The target is a DUF3077 domain-containing protein from Pseudomonas, or possibly one domain of it. Its binding site is mostly helical, a stretch of nonpolar side chains bordered by polar and charged ones.

Target sequence: MPNNPNSPRYIPLTQHGLDGTVLLLDSQAPLKDLHACVDLRVRLATEFLDAVSSGKSGSADDYDLSAMAGTAHLLMQEACDVSRVIEQRLWEANPA

Starting design, an 84-residue minibinder: DKDNKRRANLESLAKVLKAVLEIFKDQGFIPEEAEEWEAEADEADDEEELIELLRKILDAVDSNPDDPLRRLVKALLKAFARRS

The binder begins with helix 1 lying along target S66, A69, H73, M76 and C80, and helix 4 along target V42, T46, L49 and S53. Every structure here is a prediction, and every outcome is computed from such structures rather than measured. Each trial makes one or more swaps in the best design so far.

Problem: Binder L76, in helix 4, rests against target L49. What does L76Q do?

Solution: The variant is a poorer predicted binder, so leucine stays. No reliable pose emerges, but a polar amide is probably a poor replacement in a contact between two leucines.

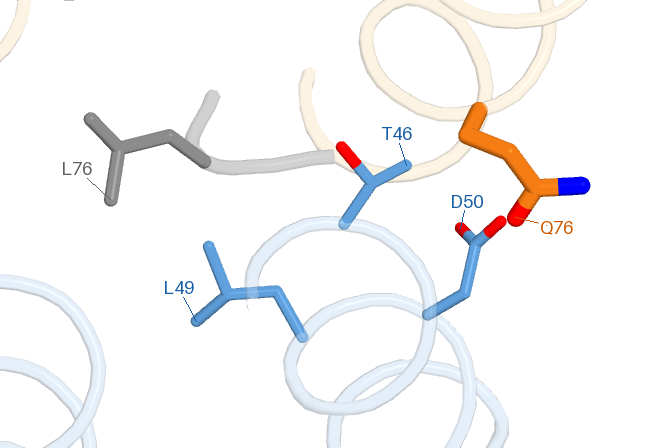
L76Q laid onto the earlier design's pose, with the old side chain in gray, the new one in orange, and target T46, L49 and D50 in blue. Each close-up shows one of several predicted models, with close polar atoms joined by dashes; the discussion ignores those that don't recur across predictions.

Problem: In helix 1, binder N9 touches target S66 and hydrogen-bonds to its backbone, while binder I23 contacts target A79 and C80. How does N9D+I23R fare?

Solution: It scores above the start and becomes the best design so far. D9 adds a hydrogen bond to the target S66 side chain. R23 lies along target M76 and C80 and hydrogen-bonds to S83, and binder E22 gains a salt bridge with target R84. The added polar pairings may explain the gain, though neither swap can be credited alone.

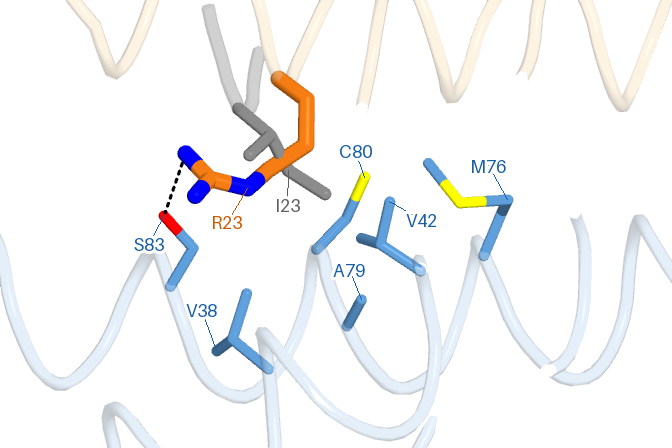
I23R with target V38, V42, M76, A79, C80 and S83.

Problem: Binder V20, in helix 1, only grazes target M76. What happens with the larger side chain of V20F?

Solution: The swap is predicted to be strongly deleterious and is dropped. The binder can no longer be placed with confidence, perhaps because there is no room for a rigid aromatic ring.

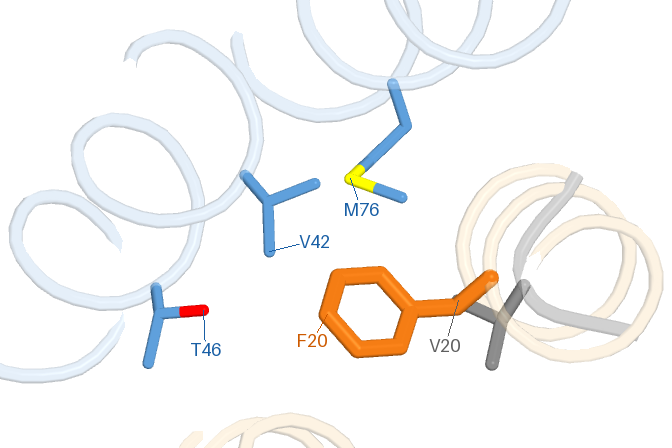
V20F with target V42, T46 and M76.

Problem: Binder A75, in helix 4, sits against target T46 and L49. What follows from A75R?

Solution: It scores far below the best design so far, and alanine remains. The pose is uncertain, but a long, charged arginine plausibly crowds a spot where a methyl group lets the helices approach closely.

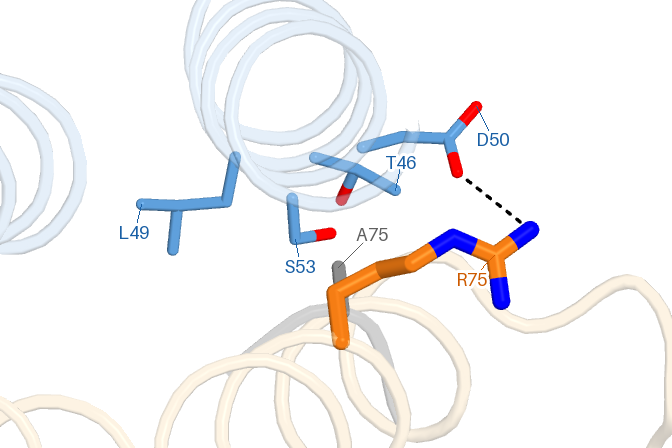
A75R with target T46, L49, D50 and S53.

Problem: Binder K78, in helix 4, now only brushes target S53. Does removing its charge with K78Q matter?

Solution: The variant is predicted to bind much more weakly, so lysine is kept. There is no dependable pose, and so light a contact does not explain the loss. K78 forms a salt bridge with target D50 in the starting design, so charge attraction may contribute.

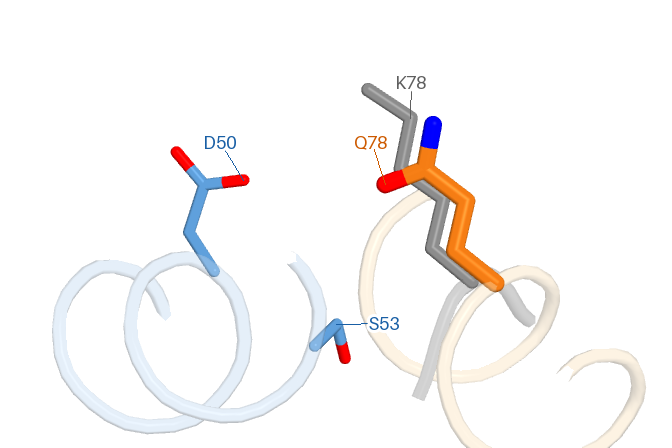
K78Q with target D50 and S53.

Problem: In helix 1, binder K15 leans on target H73, while binder E22 touches target C80 and pairs with R84. What is the effect of K15T+E22G?

Solution: The pair is inferior by the score and is discarded. Its placement is unreliable. Glycine cannot make the salt bridge, and both new residues favor helices less than the old ones, so either swap could be responsible.

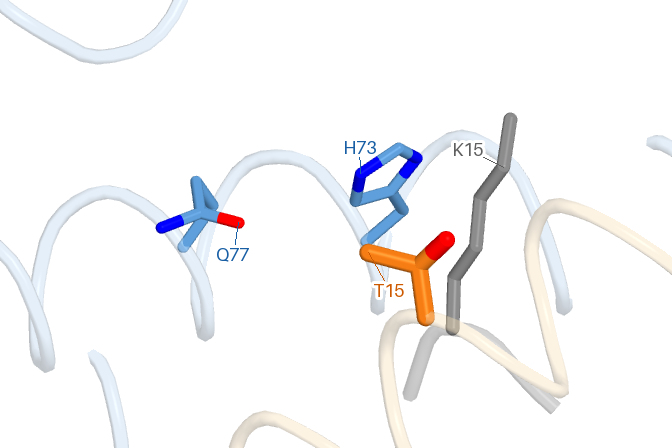
K15T with target H73 and Q77.

Problem: Binder E22 still meets target C80 and R84, and binder L76 meets target L49. How does E22D+L76K compare?

Solution: It is a far poorer predicted binder, and neither swap is kept. No trustworthy pose is found. Taken with L76Q, this suggests that binder position 76 needs a nonpolar side chain, although the shorter reach of D22 may also cost something.

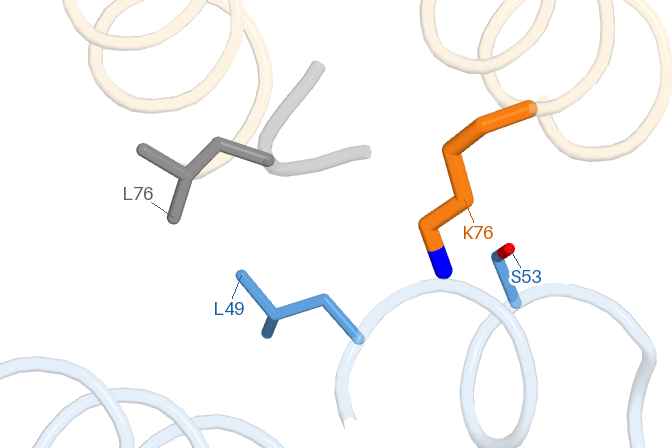
L76K laid onto the earlier design's pose, with target L49 and S53.

Problem: In helix 1, binder S12 lightly touches target S66 and A69, while binder D26 hydrogen-bonds to target S83 and contacts E87. What does S12G+D26A do?

Solution: It is predicted to be about neutral, and the best design so far is unchanged. G12 grazes target A69, A26 grazes target S83 and E87, and binder D9 loses a hydrogen bond to target S66. The swaps may each matter little, or their effects may cancel.

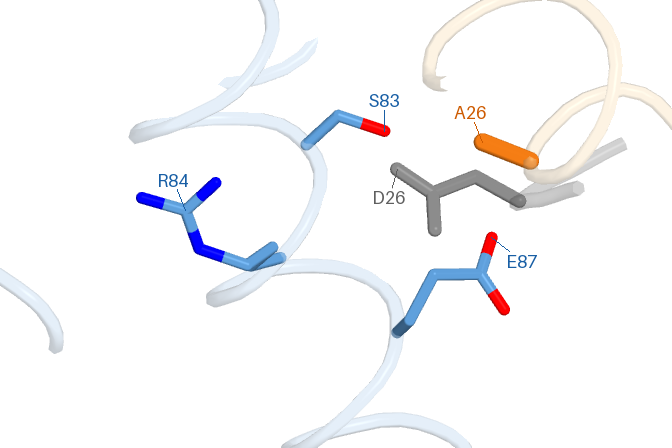
D26A with target S83, R84 and E87.

Problem: Binder V16, in helix 1, nestles against target A69, A72 and H73. What comes of lengthening it with V16L?

Solution: The variant is predicted to bind more tightly and is carried forward. L16 contacts target A72, H73 and M76. Elsewhere, binder D9 gains a backbone hydrogen bond to target S66, binder L72 reaches target L49, and binder L72 and A75 leave target T46. Leucine's extra reach probably fills nonpolar space beside the methionine.

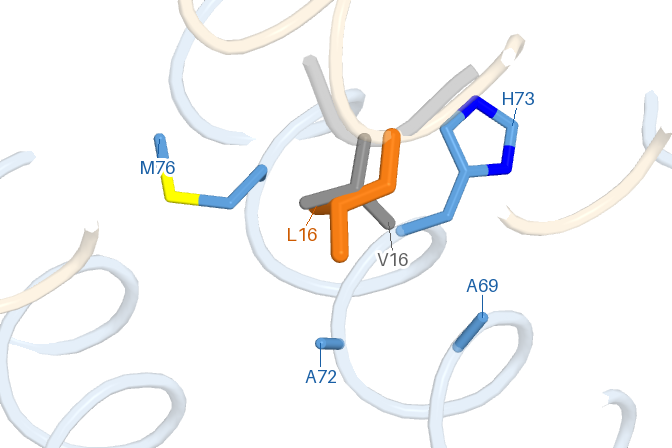
V16L with target A69, A72, H73 and M76.

Problem: Binder A79, in helix 4, touches target M68 and makes a backbone hydrogen bond to target Y63. How does A79V fare?

Solution: It is superior by the score and is adopted. V79 contacts target V52 and S53 instead, while packing is lost between binder R23 and target S83, and between binder D26 and target E87. The larger nonpolar surface of valine seems to outweigh these losses.

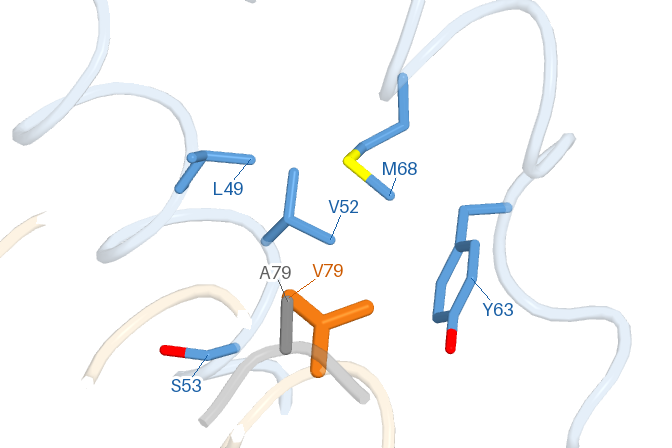
A79V with target L49, V52, S53, Y63 and M68.

Problem: Binder E47, in helix 3, skims target L65, and binder R83, in helix 4, lies against target A60 and L65. Both charges are preserved in E47D+R83K, so what changes?

Solution: The pair scores below the best design so far and is set aside. D47 makes no consistent target contact, and K83 keeps only L65. Shorter side chains may cover this edge less well, though their separate effects are unknown.

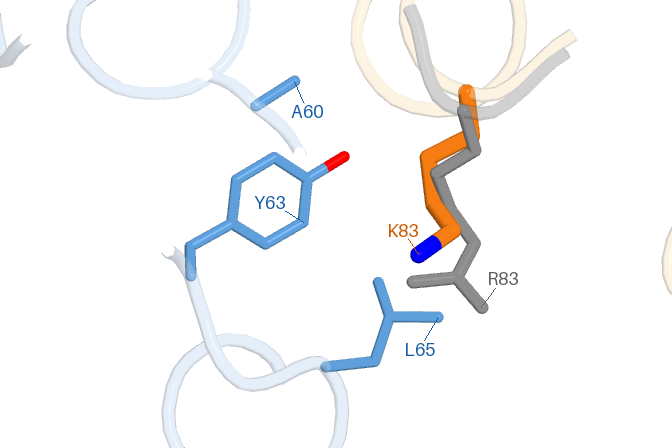
R83K with target A60, Y63 and L65.

Problem: Binder L69, in helix 4, covers target V42. What is the effect of L69R?

Solution: It is far inferior by the score, so leucine stays. R69 finds no lasting partner on the target. Binder L16 and V20 gain contacts, but binder R23, L72 and V79 lose target C80, A45 and V52, respectively. A charge at this nonpolar spot appears to disturb packing across the interface.

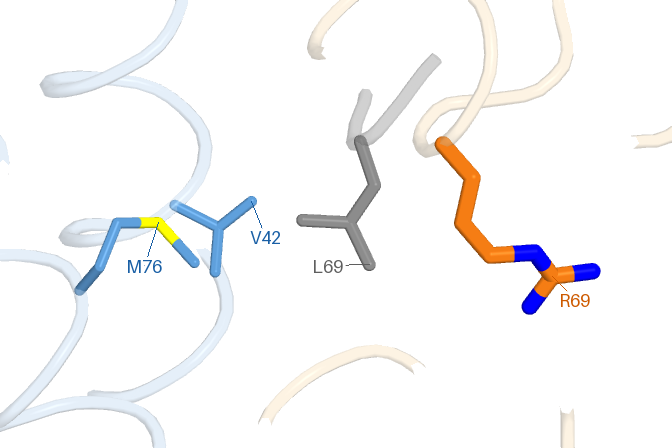
L69R with target V42 and M76.

Problem: Binder L13, in helix 1, fits against target L65 and A69. What happens with L13K?

Solution: The variant is predicted to bind far more weakly and is dropped. The binder takes a different pose, in which K13 has no stable target contact. Burying a charge against leucine and alanine is probably too costly.

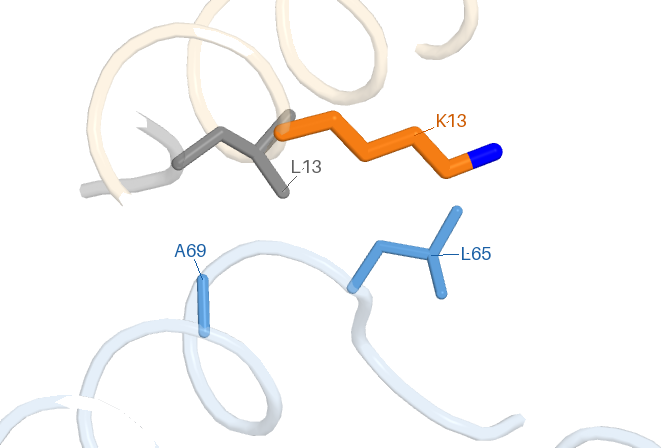
L13K with target L65 and A69.

Problem: Suppose that binder L13, still against target L65 and A69, becomes aromatic instead. How does L13F compare?

Solution: It is a poorer predicted binder than the leucine design, which is retained. F13 makes only glancing contact with target A69. The two swaps here suggest that shape matters as well as nonpolar character.

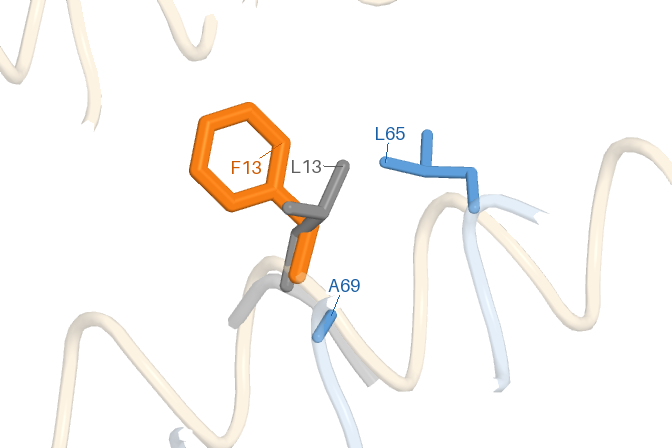
L13F with target L65 and A69.

Problem: Binder S12 now rests on target S66, while binder D26 hydrogen-bonds to target S83 near the like charge of target E87. What does S12A+D26A do?

Solution: The pair is predicted to be beneficial, and both swaps are kept. A12 holds the S66 contact, A26 only brushes S83 and E87, and binder L16 gains target A69. Relief of charge repulsion and a steadier helix may both help. Glycine's flexibility could have offset such a gain in S12G+D26A, but that trial uses an earlier design, so the comparison isolates neither swap.

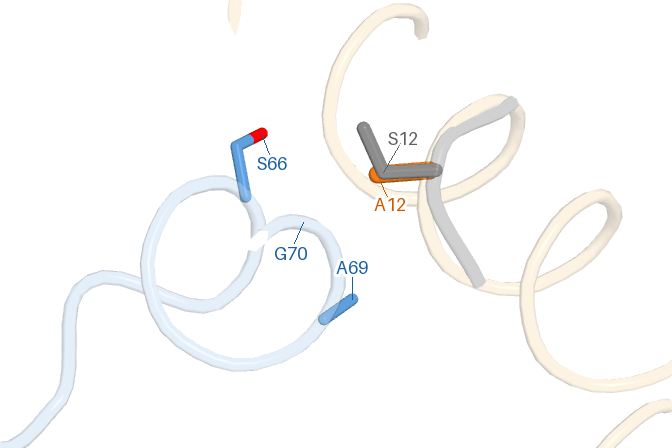
S12A with target S66, A69 and G70.

Problem: Binder L16 contacts target A69, A72, H73 and M76, while binder P68, in helix 4, just reaches target V42 and T46. What follows from L16Q+P68Q?

Solution: It scores far below the best design so far and is discarded. No pose can be assigned confidently. A need for nonpolar packing at position 16 would fit both this result and V16L, but losing the proline may also matter.

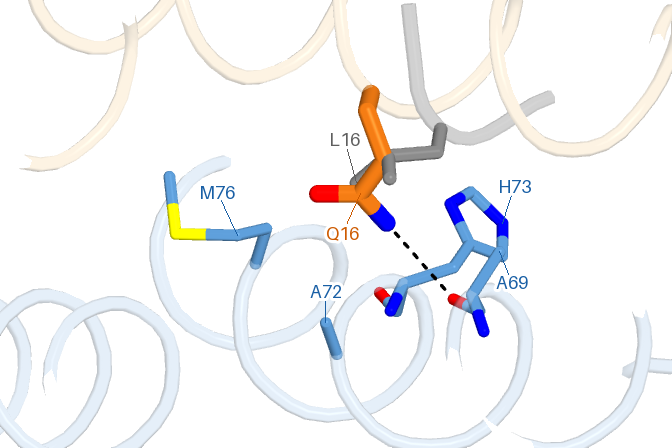
L16Q with target A69, A72, H73 and M76.

The best design overall carries N9D+S12A+V16L+I23R+D26A+A79V. It is a far better predicted binder than the start, and its interface is modelled with confidence.

Final sequence: DKDNKRRADLEALAKLLKAVLERFKAQGFIPEEAEEWEAEADEADDEEELIELLRKILDAVDSNPDDPLRRLVKALLKVFARRS

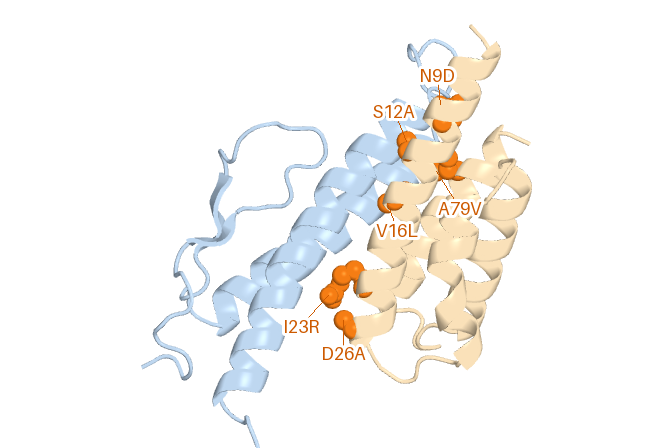
The whole final complex, with the target in pale blue, the binder in pale orange, and side chains that differ from the start as orange spheres.

Against this target, the predictions favor two helices presenting a closely fitted aliphatic face. On binder helix 1, that means leucine at 13 against target L65 and A69, and leucine at 16 against target A69, A72, H73 and M76. On helix 4, it means leucine at 76 against target L49 and M68, valine at 79 against target L49, V52 and S53, and a small alanine at 75. Leucine at 69 and lysine at 78 are also preferred to the replacements tried, although neither is a main contact in the final model.

Around this face, the favored design has polar partners: binder D9 for target S66, binder E22 for target R84, and binder R23 for target S83. Binder K15 and R83 lie against target H73 and L65, and alanines occupy binder positions 12 and 26. These choices are less certain individually, since each is tested only in paired swaps.

The predictions disfavor polar or charged side chains in place of the interface leucines, aromatic bulk at binder positions 13 and 20, and arginine at 75. The single swaps they reward are modest enlargements of nonpolar side chains that already touch the target.